# Nanobody substitutions at a helical site on a Steroidobacter YciI family protein

Target, a YciI family protein from Steroidobacter (possibly one domain of it): MHMHKIGRRVLFRLSFAGAAAFLMRPFAAHSAEQAPPKASLYLAMYRPGPAWIEGQPTASQPLREHGRYILQLHLQGKLRLAGGFPEDGGAAVFEAESDAIAQSIIAADPAVTTGLMECTLRRWNVQDWDAIARRVK

Starting nanobody (VHH, 119 residues): QVQLAETGGGLVQPGGARTLSCAASESNFNLVIMGWYRQAPGKPRELVAEIFIVGFKFYGDSLKGRFTISRDNAANTVNLQMNNLAPEDTALYYCNAETAVDAGLEAYWGQGTQVTVSS

The two are predicted to dock like this:
């Protein structure tokens, strides 16, 4: 009998509508589905680092590779929100399965590796304000 | 396979304006990045502008301020508005689009449209 490993070249992980019919979550719905939570939410706050071009707003900084990195987080289904602050810096909210994984995600960000921005990272507990509102009716 | 069709090239006077347009042949492809590159004779191809499906825009260093990129996600089209054109903008302009594959992106290119700014 011959056993061999099957490569994980299966892709299909993608269906954006896959998982849940509820997925096109409305702009205001940030509550996590109550399936077993394998991931936490993290808030990444970016500010100018040593390589930031002084006197230039965020939109004028050389952030192309950072933008592509954030896009990859989105394609992996991990990104919830991201954007730049007009004068400098920006923020992102993303999922990760642990603090160590979240830190690794930030450490690999081209904005951080090139010193263009510095990032602080915090895990946070997002409340379901729609559910709270329903209880006070 | 995504096929890209550029339009809008041609001859223009210095100081003039022109809009390039590019349409993708497949509406069911998720083109997460669309954009424009250009190549002048004897020079390497360079980024002109690109726009992510979520609206982030990036411009080549020497082009900021004169060119504006936009896209229509439903139609899978991308436009480049070029203002205050100068002879150094003379080049073959290529539409570019990228879609997700596994852990990366796969790029597609149009055949290019010539913009010539008379000197």
């Amino acid at each position: 009998m011959h056993m061999h490993k099957i490569g994980r070249r299966v892709l299909f992980r993608l269906s954006f509508a896959g998982a849940a019919a509820f997925l096109m979550r409305p702009f205001a719905a940030h509550s996590a589905e109550q399936a077993p939570p394998k991931a936490s939410l993290y808030l990444a706050m970016y500010r100018p680092g040593p390589a930031w071009i002084e006197g230039q707003p965020t939109a004028s900084q050389p952030l192309r590779e950072h933008g592509r990195y954030i896009l990859q987080l989105h394609l992996q289904g991990k990104l919830r929100l991201a954007g730049g602050f007009p004068e400098d810096g920006g923020a992102a909210v993303f999922e990760a399965e642990s603090d160590a994984i979240a830190q690794s995600i930030i450490a690999a960000d081209p904005a951080v590796t090139t010193g263009l921005m510095e990032c602080t990272l915090r895990r946070w507990n997002v409340q379901d304000w729609d559910a709270i509102a329903r209880r006070v009716k | 396979q995504v096929q890209l069709a550029e339009t809008g090239g041609g001859l223009v006077q210095p100081g003039g304006a022109r809009t390039l347009s590019c349409a993708a042949s497949e509406s069911n492809f998720n083109l997460v990045i669309m954009g424009w590159y250009r190549q002048a004779p004897g020079k390497p191809r360079e980024l002109v502008a690109e726009i992510f499906i979520v609206g982030f825009k990036f411009y080549g260093d020497s082009l900021k301020g004169r060119f504006t990129i936009s896209r229509d996600n439903a139609a899978n089209t991308v436009n480049l508005q070029m203002n205050n054109l100068a002879p150094e903008d003379t080049a073959l302009y290529y539409c570019n689009a990228e879609t997700a594959v596994d852990a990366g992106l796969e790029a597609y290119w149009g055949q290019g449209t010539q913009v010539t700014v008379s000197s």

The site on the target comprised Leu63, in a loop, and the helical residues Arg64, Gly67, Arg68, Leu71, Gln72, Leu75 and Gln76. Residues are numbered sequentially along each chain, not by an antibody scheme. All structures and binding effects described here were predicted by computation, and none was measured.

In the starting model, the binder's Glu50 formed salt bridges with target Arg64 and Arg68, and its Glu98 paired with Arg68. From the binder framework, Tyr37 hydrogen-bonded to Arg64, Leu47 rested against that arginine, and Lys64 hydrogen-bonded to the backbone of target Ser60. In CDR2, Phe52 covered target Gly67, Arg68 and Leu71, while Phe58 covered Leu63 and Arg64. CDR1 placed Val32 against target Leu71 and Ile33 against Arg68 and Leu71, and Ala100 of CDR3 met target Leu75.

Each variant was built on the running best, initially the starting nanobody, and compared with it. Substitutions always refer to the binder.

## CDR3 and the aromatic residues of CDR2

The A103K variant came out with no predicted gain or loss in binding. Neither alanine nor lysine at this CDR3 position kept a steady contact with the target, so the added length and positive charge apparently had nothing to act on. The substitution was not kept.

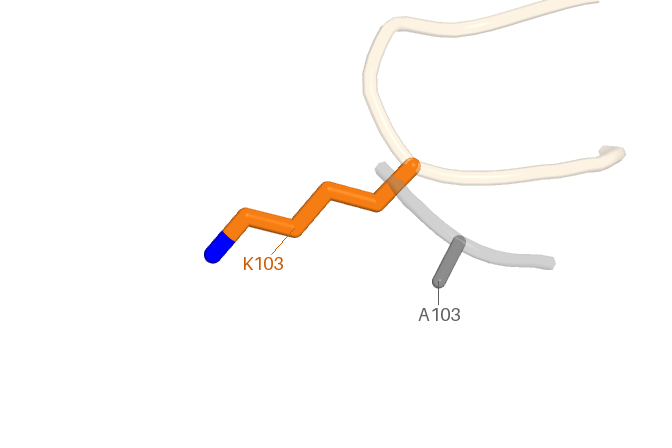
A103K, with no target residue near enough to draw; in the close-ups the old side chain is gray, the new one orange and target residues blue. Throughout, dashed lines are the polar contacts of just the one model drawn; the discussion ignores those that don't recur across predictions.

F56Y seemed binding-neutral in the prediction. Phe56 in CDR2 had no lasting contact, and tyrosine only grazed target Ala82, Gly83 and Gly84, outside the main site. Such a glancing contact probably buried too little surface to matter, and Phe56 stayed.

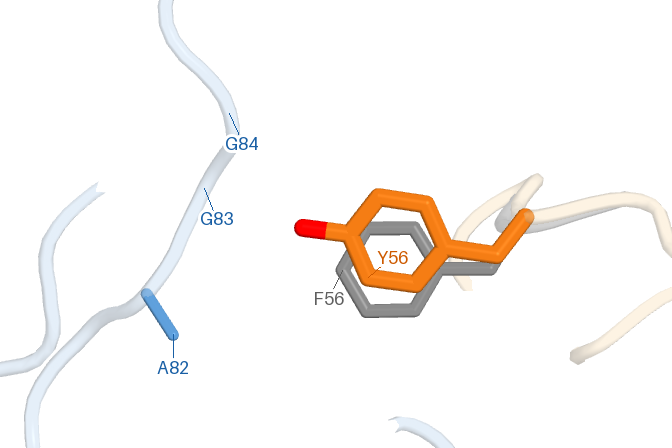
F56Y beside target Ala82, Gly83 and Gly84.

Under F52Y, the modelled interface became neither stronger nor weaker. Phe52 had sat firmly against target Gly67, Arg68 and Leu71, whereas tyrosine touched them only lightly, and binder Ile33 lost its packing against Arg68 and Leu71. The contacts did not explain why this loosening cost nothing. The starting design remained the running best.

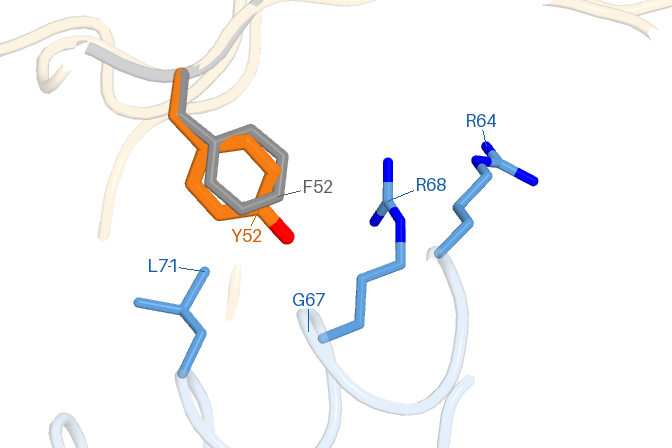
F52Y with target Arg64, Gly67, Arg68 and Leu71, the old binder laid onto the new pose.

The F52Y/F58Y/G104K variant was predicted to bind better and became the running best. Tyr52 again made only light contact, and Tyr58 lay against target Arg64 without the Leu63 contact that phenylalanine had made. In CDR3, Lys104 brushed target Gln72 and Leu75, where glycine had held no steady contact. Binder Val32 and Ile33 both lost their packing, so the contacts offered no clear account of the gain. Since F52Y alone had been neutral, the other substitutions or the combination presumably mattered, but neither F58Y nor G104K was isolated.

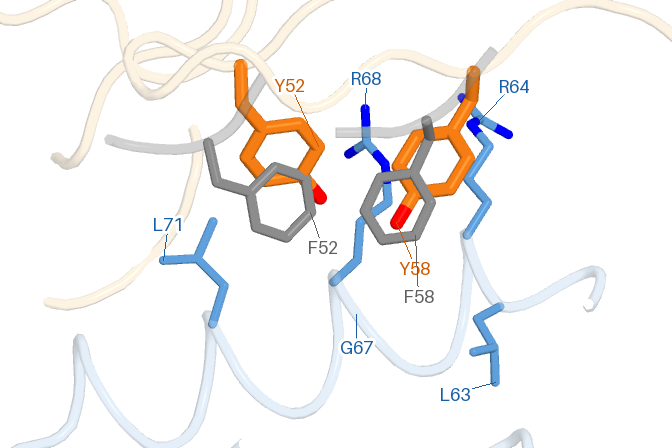
The F52Y and F58Y substitutions with target Leu63, Arg64, Gly67, Arg68 and Leu71.

## The contacts around target Arg64 and Leu71

Y58P/A100N seemed to hurt predicted binding and was dropped. Tyr58 had rested on target Arg64, but proline kept no steady contact, and the binder shifted on the target. Asn100 pressed more closely against target Leu75 than alanine had in the running best. Losing the aromatic ring was a plausible cause, though a polar amide beside a leucine could also have contributed.

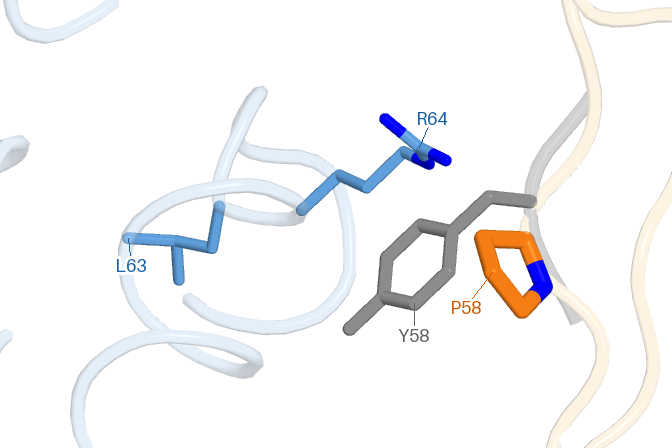
Y58P near target Leu63 and Arg64.

With Y52W/A103K, the computed interface became much stronger, and this variant took over as the running best. Trp52 settled against target Gly67, Arg68 and Leu71, which tyrosine had only skimmed. Glycine leaves room on a helix surface, and a broad indole ring can fill it while meeting the neighboring side chains. Residue 103 made a backbone hydrogen bond to target Gln72 both as alanine and as lysine. This, and the earlier neutral result for A103K, suggested tryptophan as the likelier source of the gain, although Y52W was never tried alone.

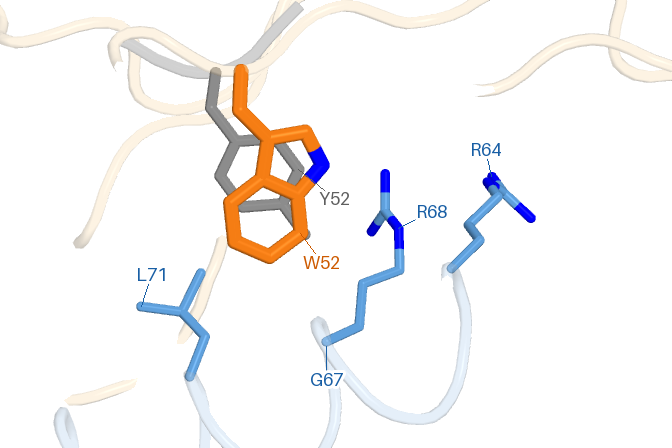
Y52W against target Arg64, Gly67, Arg68 and Leu71.

The V54D variant brought no predicted gain or loss and was not carried forward. Neither side chain at this CDR2 position engaged the target steadily. Elsewhere, binder Ile33 and Leu105 gained packing against target Arg68, as did Phe56 against target Ala59, while Trp52 lost its hold on Leu71 and Leu105 its hold on Leu75. These exchanges may have roughly cancelled.

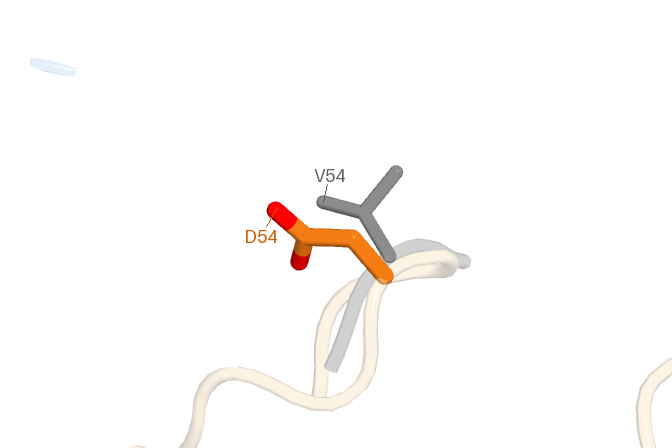
V54D, with no target residue close enough to be drawn.

Y58P on its own appeared to hurt binding in the model, so Tyr58 was retained. In the running best, tyrosine covered both target Leu63 and Arg64, whereas proline reached only Arg64. Binder Phe56 gained contact with both residues, evidently without making up the deficit. Proline offers less surface than an aromatic ring and also constrains the backbone, and either property could have explained the loss.

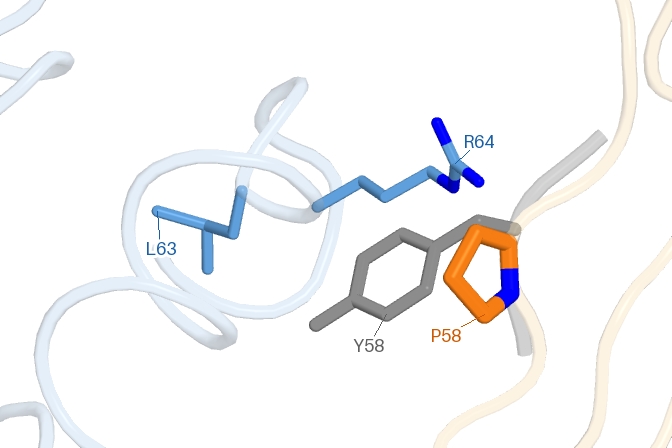
Y58P with target Leu63 and Arg64.

Under V32I, the predicted interface became stronger, and the variant became the running best. Valine and isoleucine at this CDR1 position both made only marginal contact with target Leu71. An extra methylene group is a reasonable fit beside a leucine, but the contacts showed no change that accounted for the improvement.

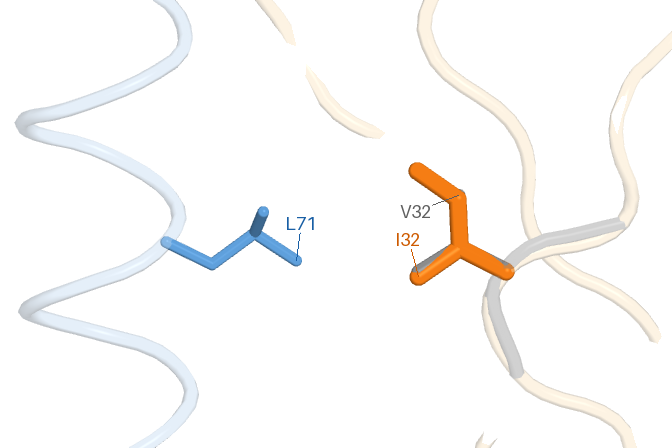
V32I next to target Leu71.

## The Leu75 end of the helix

The Y58N/A100V/L105V variant was predicted to bind far worse and was dropped. Asn58 stayed against target Arg64 and hydrogen-bonded to its backbone, but gave up Leu63. Val100 met target Leu75 as alanine had. In CDR3, Leu105 had nestled against target Leu71 and Leu75, while the shorter valine only grazed them and Gln72. The binder also shifted, and Lys103 lost its backbone hydrogen bond to Gln72. Reduced hydrophobic contact at both ends of the site was a likely explanation, though the three effects could not be separated.

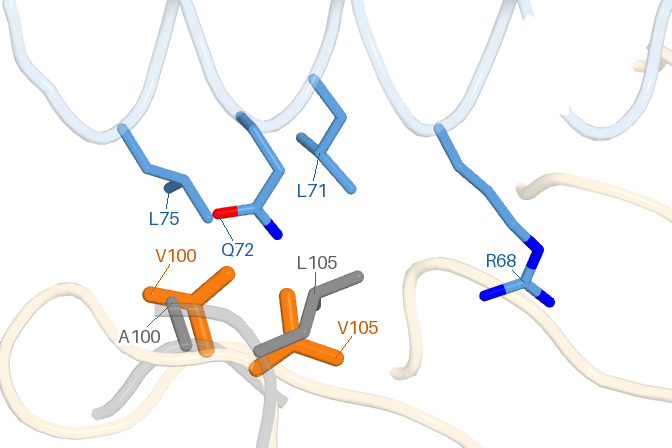
The L105V and A100V substitutions with target Arg68, Leu71, Gln72 and Leu75.

A100G looked binding-neutral in the prediction and was not kept. Removing the methyl group left only a faint contact with target Leu75, while binder Ile32 moved into closer contact with Leu71. Either the alanine contributed little or the tighter CDR1 contact compensated.

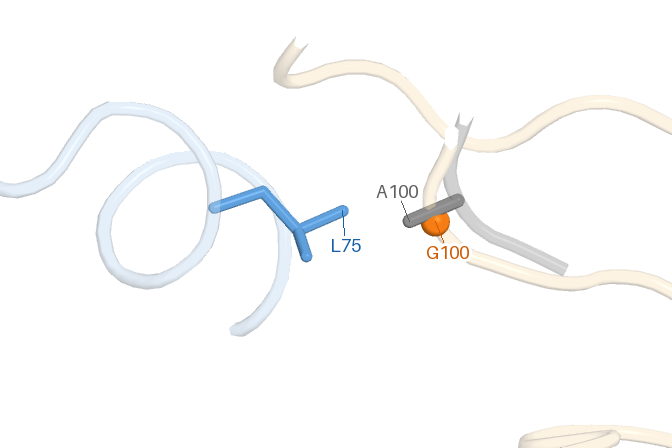
A100G beside target Leu75.

## The salt bridges and the rim

Under E50T/K103W, the predicted interface became far weaker, and the variant was rejected. No reliable binding pose emerged, so the new contacts could not be read. Glu50 had lain against target Arg64 and formed salt bridges with it and Arg68, which a short, uncharged threonine cannot do. The hydrogen bond from Lys103 to target Gln72 used the backbone, but a bulky tryptophan might still have disturbed the loop. Loss of the charge pairing was the more obvious explanation, though it was not isolated.

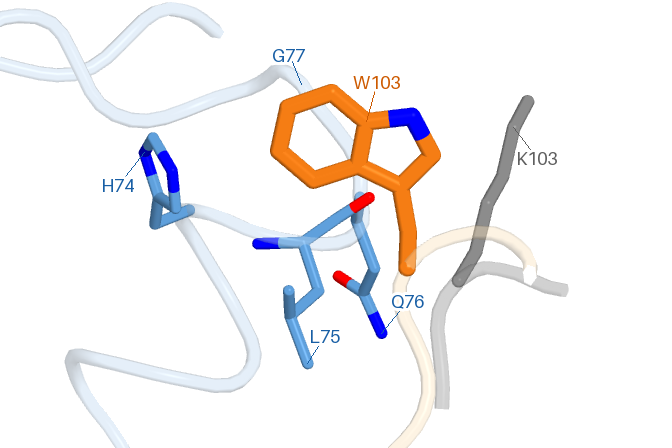
K103W near target His74, Leu75, Gln76 and Gly77, the variant laid onto the earlier design's pose.

The V54D/F56T/E106T variant showed no computed gain or loss, and the running best stood. Positions 54 and 56 in CDR2 and 106 in CDR3 had no steady target contact before or after. This probably explained why changes in both size and charge were tolerated.

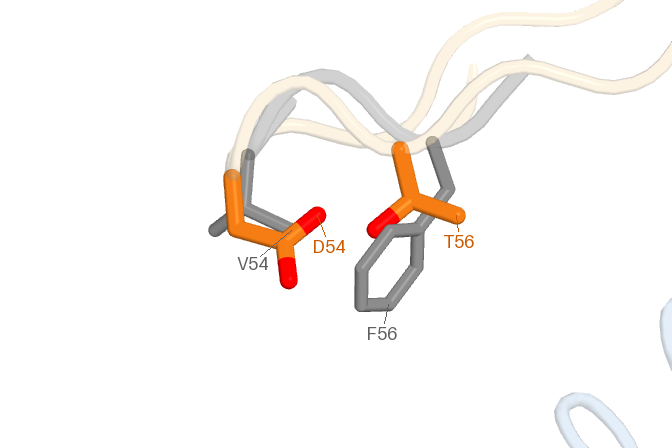
The V54D and F56T substitutions, with no target residue within drawing range.

K57T/D102N also seemed neutral for predicted binding and was set aside. It removed a positive charge from CDR2 and a negative one from CDR3, but neither the old nor the new residues held a contact with the target. Both charges apparently lay outside the working interface.

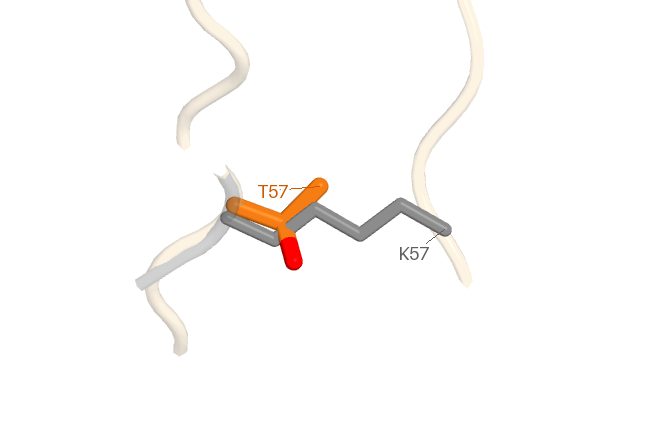
K57T, with no target residue near enough to show.

With Y58F/E98R/L105A, the modelled interface became far weaker, and this variant was discarded without yielding a trustworthy pose. Glu98 had formed a salt bridge with target Arg68, and arginine would have put like charges together. Alanine at 105 removed most of the side chain that had covered target Leu71 and Leu75. Phenylalanine at 58 had covered target Leu63 and Arg64 in the starting design, as tyrosine did in the running best, so it seemed the least likely cause. No single substitution could be blamed with certainty.

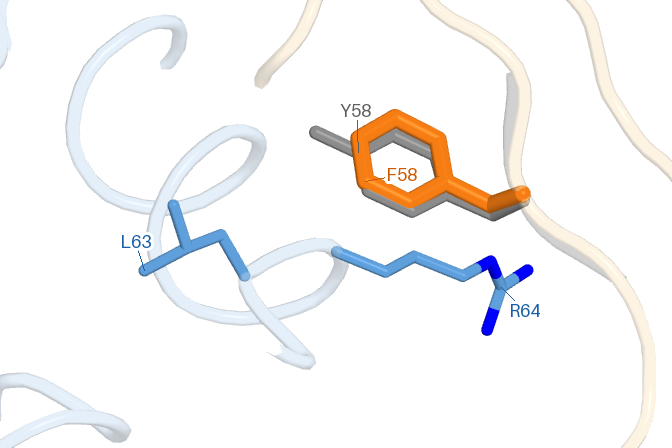
Y58F with target Leu63 and Arg64, the variant laid onto the earlier design's pose.

## The overall best design

The best design carried V32I/F52W/F58Y/A103K/G104K relative to the start. It was predicted to bind far better than the starting nanobody, and its interface was modelled with confidence.

Final nanobody: QVQLAETGGGLVQPGGARTLSCAASESNFNLIIMGWYRQAPGKPRELVAEIWIVGFKYYGDSLKGRFTISRDNAANTVNLQMNNLAPEDTALYYCNAETAVDKKLEAYWGQGTQVTVSS

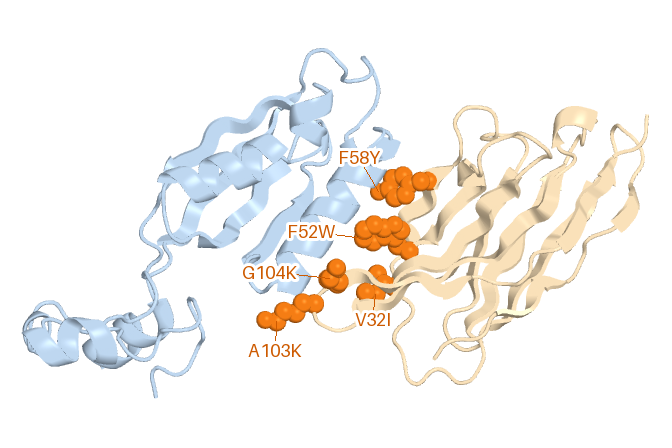
The whole final complex, with the target pale blue, the binder pale orange and side chains that differ from the start as orange spheres.

## What the target wants from a binder

The predictions favored acidic side chains facing the target's arginines: binder Glu50 for Arg64 and Arg68, and Glu98 for Arg68, with framework Tyr37 and Leu47 also holding Arg64. Around these they favored broad nonpolar surfaces, with tryptophan at binder position 52 over target Gly67, Arg68 and Leu71, an aromatic ring at 58 over Leu63 and Arg64, and leucine at 105 against Leu71 and Leu75. Isoleucine was preferred to valine at 32. Alanine or glycine sufficed at 100, and position 103 reached target Gln72 through its backbone. Lys104 arrived with a predicted gain, but its own share was unknown.

Binder positions 54, 56, 57, 102 and 106 tolerated the substitutions tried without predicted benefit. The predictions argued against proline at 58 and, on the evidence of combined substitutions only, against shortening Leu105 or removing or reversing the charge of Glu50 or Glu98.